Student: The target is a bacterial four helix bundle protein, possibly just one domain of it: MEKSTSFPSEEKFCLIDQLRRAAVTITSNIAEGFNRKTPLDKIHFYYTAISSVSEIQSQLYIAHDLQYITVKTFSNLMSESVEIHKLINGLIKYMKNHT

The starting nanobody, numbered sequentially like the target, is: QVQLVESGGGLVQPGGRLRLSCAASGFTFEIQPMQWYRQSPGTERELVAAISSRGDRADYGDSVKGRFTISRDNAKTTVYLEMNSLKPEDTATYYCSAIVRTTQYWGRGTQVTVSS

This is the structural model for those sequences.
Amino acid sequence: MEKSTSFPSEEKFCLIDQLRRAAVTITSNIAEGFNRKTPLDKIHFYYTAISSVSEIQSQLYIAHDLQYITVKTFSNLMSESVEIHKLINGLIKYMKNHT
Amino acid sequence: QVQLVESGGGLVQPGGRLRLSCAASGFTFEIQPMQWYRQSPGTERELVAAISSRGDRADYGDSVKGRFTISRDNAKTTVYLEMNSLKPEDTATYYCSAIVRTTQYWGRGTQVTVSS
Repeated sequence: MEKSTSFPSEEKFCLIDQLRRAAVTITSNIAEGFNRKTPLDKIHFYYTAISSVSEIQSQLYIAHDLQYITVKTFSNLMSESVEIHKLINGLIKYMKNHT
Repeated sequence: QVQLVESGGGLVQPGGRLRLSCAASGFTFEIQPMQWYRQSPGTERELVAAISSRGDRADYGDSVKGRFTISRDNAKTTVYLEMNSLKPEDTATYYCSAIVRTTQYWGRGTQVTVSS
């Protein structure tokens, strides 16, 4: 029955650290896009942010498959990543429509 | 095209039971974790239960733990929610959900009403 026994591993800490760094990269690239003047420069940073969202989503599937995170945590974080992806796509669409 | 179709809702007395079903199509069901959410008027949707792609792991919201059981049948591409010991506060629209290719999909929902 009982509870699964799982030791923290170097892989688990590396994955968590990668997730944290990817989240910071998303925020930084959105902010940088706001600070740029031309639509082309803005869109470049927004596409870089999308790549970081995709990285987070891939890492979440891996963390879930390796049982480093619960199904509940996976579901919550994936849902948040989807909302961030929608936000970035909206920014890109706005910039394309105003150029 | 991703489709999620919930069924099995209805009116039931406190202490009763219901079994919800969600028929899924338009994606590779067996590799996707699945979720049930619920929403009452004036509130945000809340996660009720989540199940791993293989069905061997499940998690529940605190208010339903011990009373609800999520399960799946990958051959029938269907996810279930067995609801026991139903309470008036379980009254809500229940939604099946999956995240496929960076989009979160929802069914139209099925109404569960628990009232004496």

Tutor: Every structure here, and every verdict on whether binding goes up, goes down or stays put, is computed rather than measured.

Student: What happens to affinity when D59N is introduced into the binder?

Tutor: Predicted affinity falls. The mutation removes a negative charge from CDR2 while keeping nearly the same shape. Neither version has a reliable placement on the target, so contacts cannot explain the loss.

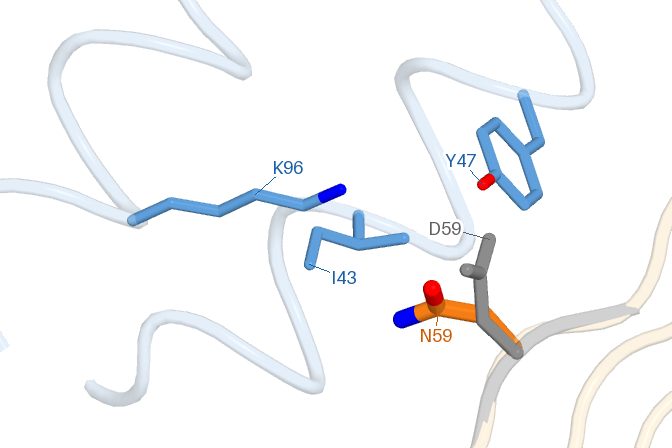
D59N near target I43, Y47 and K96, with the old binder laid onto the new pose, the old side chain gray, the new one orange and target residues blue. Throughout, dashed lines are the polar contacts of just the one model drawn; some don't hold up in repeat predictions, and the text doesn't count them.

Student: Will the target be bound less tightly after D59K?

Tutor: Yes, less tightly, by prediction. This reverses the charge, but again there is no trustworthy pose to interpret. D59 stays.

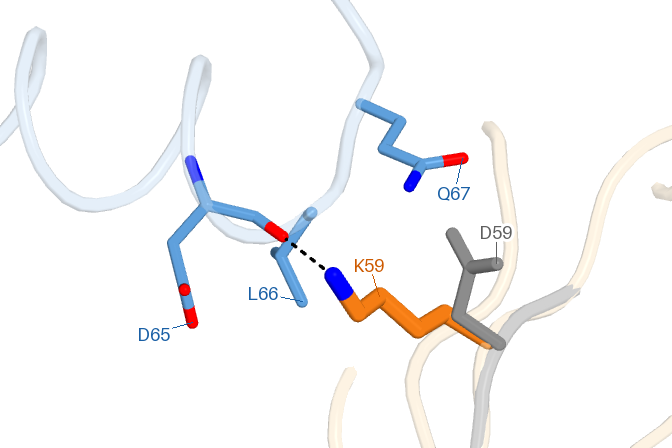
D59K near target D65, L66 and Q67, with the old binder laid onto the new pose.

Student: I'm thinking about Q32N/P33S. Worth it?

Tutor: Probably not; binding is predicted to fall. In CDR1, an amide side chain shortens and a rigid proline becomes a small polar serine. The pose remains uncertain, and neither mutation can be blamed alone.

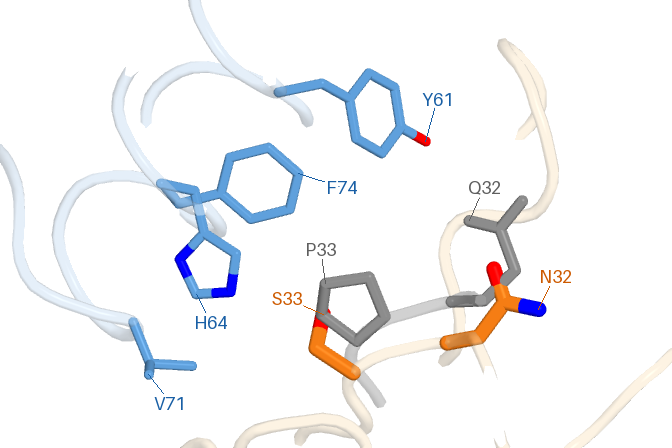
Q32N/P33S with target Y61, H64, V71 and F74.

Student: Is Q35R/A50F/D59M/T103N affinity-enhancing, affinity-reducing or neutral?

Tutor: Affinity-reducing, as modelled. The mutations span all three CDRs, adding bulk and shifting the charge toward positive. Without a dependable pose, the cause stays open.

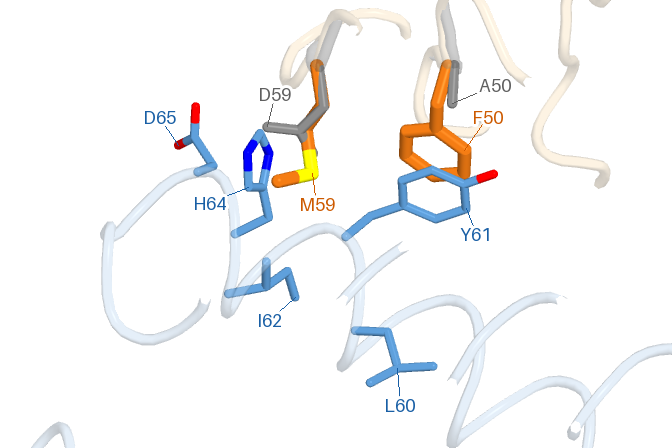
A50F and D59M near target L60, Y61, H64 and D65, with the old binder laid onto the new pose.

Student: Does I99V retain, exceed or fall short of the starting design's binding?

Tutor: It is predicted to roughly retain it. Trimming one methyl group from this CDR3 residue leaves the placement unresolved, and the starting design remains the parent sequence.

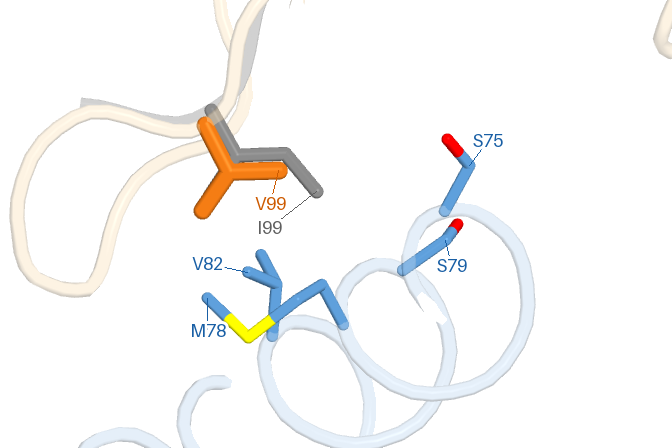
I99V with target S75, M78, S79 and V82.

Student: True or false: with D59F, the binder no longer binds as well as the parent sequence.

Tutor: True, it is expected to bind less well. There are still no reliable contacts, but an amide, a cation and an aromatic ring all trail aspartate, which suggests that its carboxylate matters.

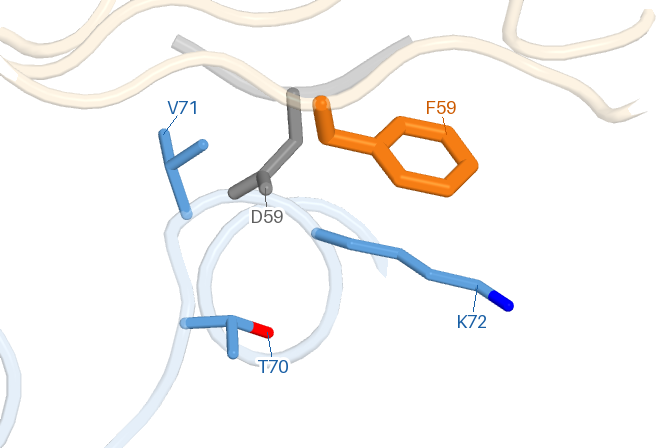
D59F with target T70, V71 and K72.

Student: What happens to affinity with P33V?

Tutor: Predicted affinity rises sharply. The binder now takes a credible pose, with V33 in CDR1 resting against target H64 and F74. A branched hydrophobic side chain plausibly suits those rings, and losing proline may also let the loop settle differently. This becomes the parent sequence.

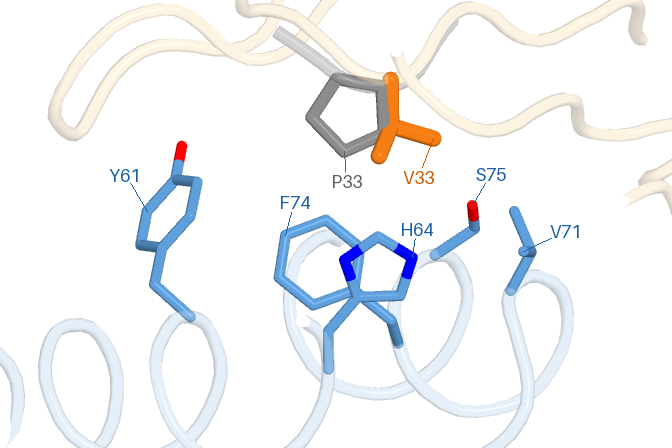
P33V with target Y61, H64, V71, F74 and S75.

Student: Will the target be bound less tightly after E30D/T102W?

Tutor: No, more tightly, by prediction. In CDR3, T102 lies against only target Q57, whereas tryptophan covers the helical target residues V53, S54, Q57 and H85. Binder I99 gains contact with target S79 but loses its backbone hydrogen bond to target Y61, and binder Q104 stops packing against target V82.

Position 30 in CDR1 makes no lasting contact either way, so the broad indole ring is the likelier cause, though this round doesn't isolate it. Both mutations carry forward.

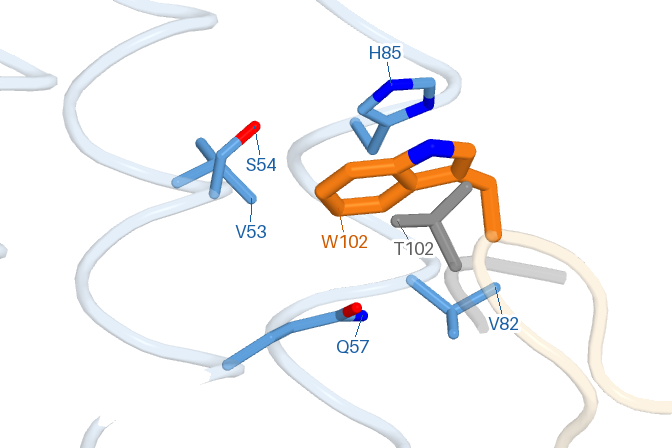
T102W with target V53, S54, Q57, V82 and H85.

Student: Is V33S/I51Y/W102Q/T103Q worth trying?

Tutor: Probably not; binding is predicted to fall steeply, and the pose becomes unreliable. Polar side chains replace V33 and W102, plausibly stripping away two packing patches. Binder I51 and T103 only graze target V71 and V82 in the parent sequence, but their replacements could contribute too.

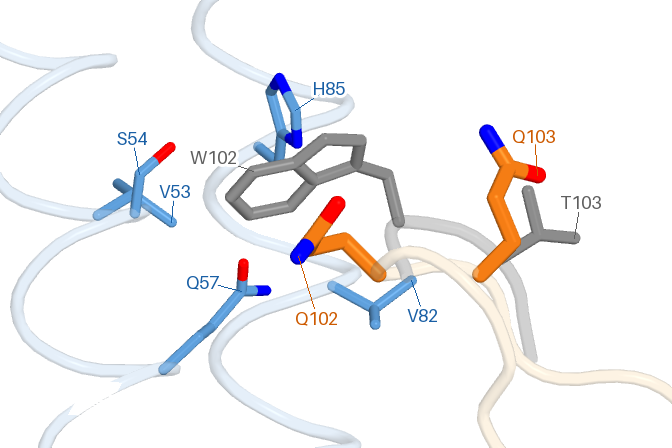
W102Q and T103Q with target V53, S54, Q57, V82 and H85.

Student: How would you classify D30E/V33M/W102P/T103S?

Tutor: As affinity-reducing in the predictions. Methionine keeps valine's partners, target H64 and F74, position 30 stays out of steady contact, and position 103 still brushes target V82. Proline at 102, however, keeps only target H85, and that shrunken patch may explain the drop.

Contacts also shift elsewhere. For example, binder D59 trades its hydrogen bonds to the backbone of target V71 and K72 for one to target T70.

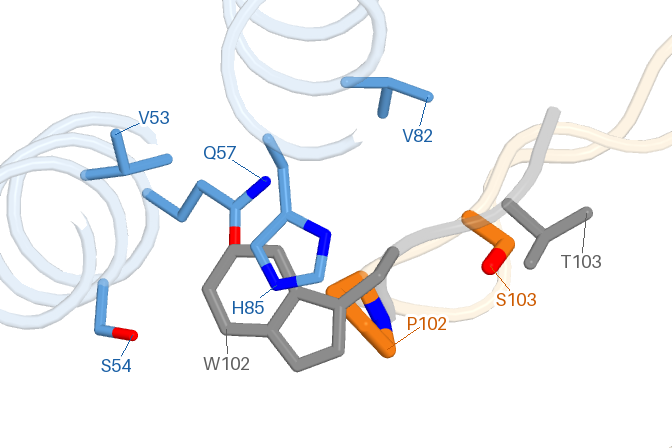
W102P and T103S with target V53, S54, Q57, V82 and H85.

Student: Does R57K/Q104Y match, exceed or fall short of the parent sequence?

Tutor: Its predicted binding falls far short, with no convincing placement left. In the parent sequence, R57 in CDR2 hydrogen-bonds to the backbone of target H64 and I69 and to the H64 side chain, while lying against target Q67 and V71. Lysine keeps the charge but probably cannot reproduce the network of arginine's forked tip. Still, binder Q104 in CDR3 hydrogen-bonds to target S79, so a bulky tyrosine there may share the blame.

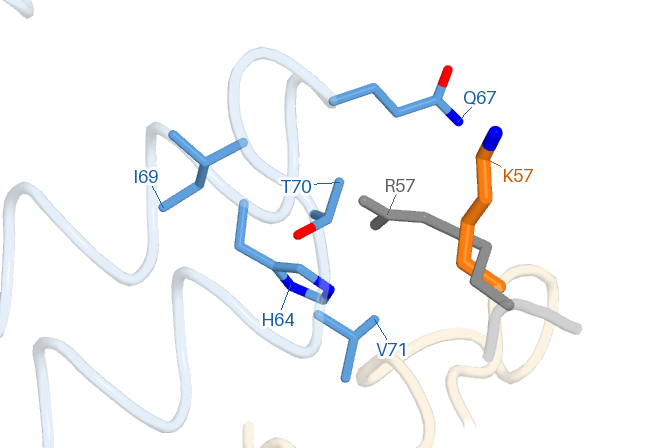
R57K with target H64, Q67, I69, T70 and V71.

Student: True or false: R101G leaves the binder weaker than the parent sequence.

Tutor: False; it is predicted to bind about as well. This CDR3 arginine hydrogen-bonds to target Q57 through its own backbone, and glycine keeps only a glancing contact there. The long side chain seems dispensable, but the parent sequence stays unchanged.

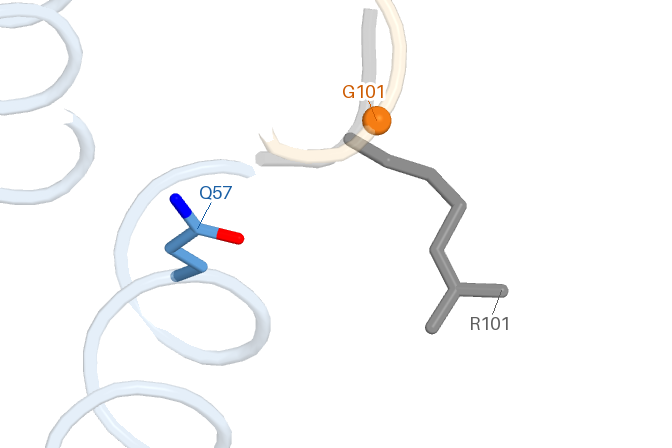
R101G with target Q57.

Student: What does R57L/W102T do to affinity?

Tutor: Computed affinity falls. Leucine's side chain cannot donate hydrogen bonds, and it keeps only the packing against target Q67. Threonine at 102 reaches only target H85. Binder D59 also loses its bonds to the target backbone, and new contacts, such as binder V33 against target V71, apparently don't compensate. Either mutation could be responsible.

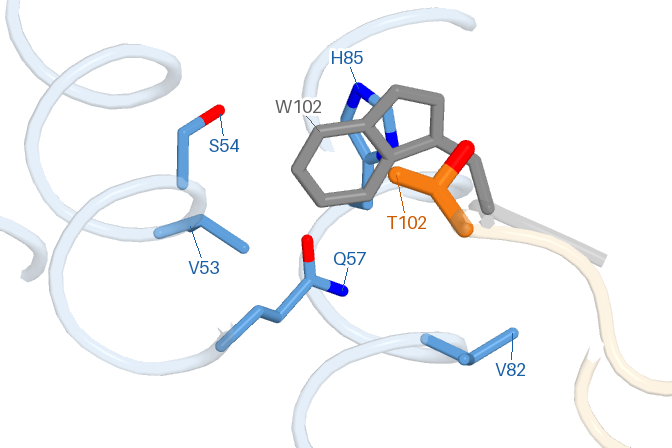
W102T with target V53, S54, Q57, V82 and H85.

Student: Will the target be held less tightly after A50I/I51K/R57Y/T103G?

Tutor: Yes, far less tightly, by prediction, and no clear pose survives. Binder A50 sits against target V71 in the parent sequence, so isoleucine may crowd that spot, while tyrosine is unlikely to rebuild the bonds of R57. I51 and T103 make only faint contacts, but the four effects cannot be separated.

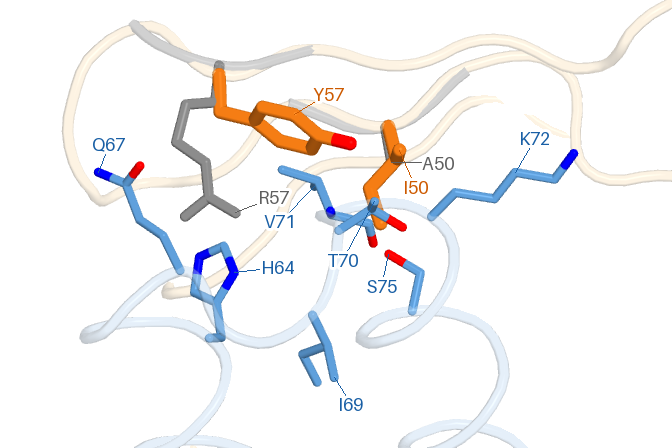
A50I and R57Y near target H64, Q67, I69 and V71, with the variant laid onto the earlier design's pose.

Student: What about D59F on the current parent sequence? Worth it?

Tutor: Probably not; binding is again predicted to fall. Aspartate hydrogen-bonds to the backbone of target V71 and K72 and nestles against both, whereas phenylalanine only touches K72. Those residues begin a helix, where exposed backbone NH groups typically welcome a carboxylate. That may be why no replacement tried here does as well.

Binder Q35, L47 and A50 also lose packing, although binder Q32 and S53 gain contacts with target Y61 and H64, respectively.

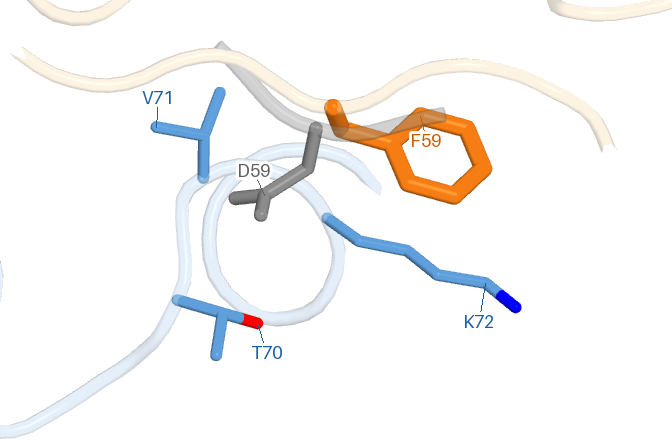
D59F with target T70, V71 and K72.

Student: Would you class S52A/S53N/V100I/R101G as enhancing, reducing or neutral?

Tutor: Affinity-enhancing, as modelled. In CDR2, position 52 still skims target H64 and V71, and position 53 has no stable contact before or after. Neither does position 100 in CDR3, while G101 keeps the backbone hydrogen bond to target Q57. The one addition is binder W102 reaching target S81. Subtle loop reshaping is possible, but the contacts don't single out a cause. All four mutations are kept.

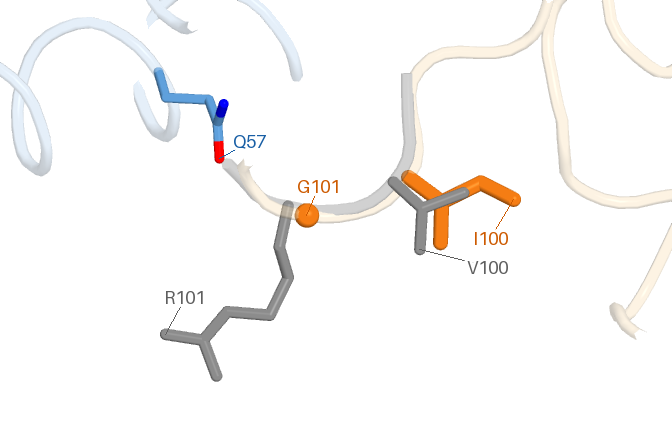
V100I and R101G with target Q57.

Student: Which design is best overall?

Tutor: The one carrying E30D/P33V/S52A/S53N/V100I/R101G/T102W: QVQLVESGGGLVQPGGRLRLSCAASGFTFDIQVMQWYRQSPGTERELVAAIANRGDRADYGDSVKGRFTISRDNAKTTVYLEMNSLKPEDTATYYCSAIIGWTQYWGRGTQVTVSS

It is predicted to bind far better than the start, with moderate confidence in the modelled interface.

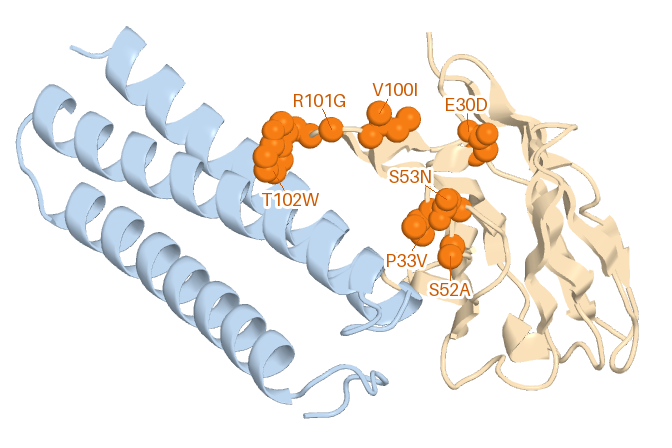
The whole final complex, with the target pale blue, the binder pale orange and side chains that differ from the start as orange spheres.

Student: So what does this target want from a binder?

Tutor: The predictions favor a compact hydrophobic residue at binder position 33 against target F74, with valine giving the clearest single gain. They also favor tryptophan's large ring at 102, spanning target V53, S54, Q57, S81 and H85. In CDR2, they favor side chains that bond to the target backbone: arginine at 57 for H64 and I69, and aspartate at 59 for V71 and K72.

Around these, binder A50, L47 and I99 supply packing against target V71, K72, M78 and S79. Binder Q35 and Q104 hydrogen-bond to target S75 and S79, respectively, and framework D62 forms a salt bridge with target K72. Binder position 101 appears to need only its backbone.

The predictions argue against replacing D59. Less certainly, since these mutations come in groups, they argue against replacing R57 even with lysine, enlarging A50, putting serine at 33, or putting a smaller or polar residue at 102.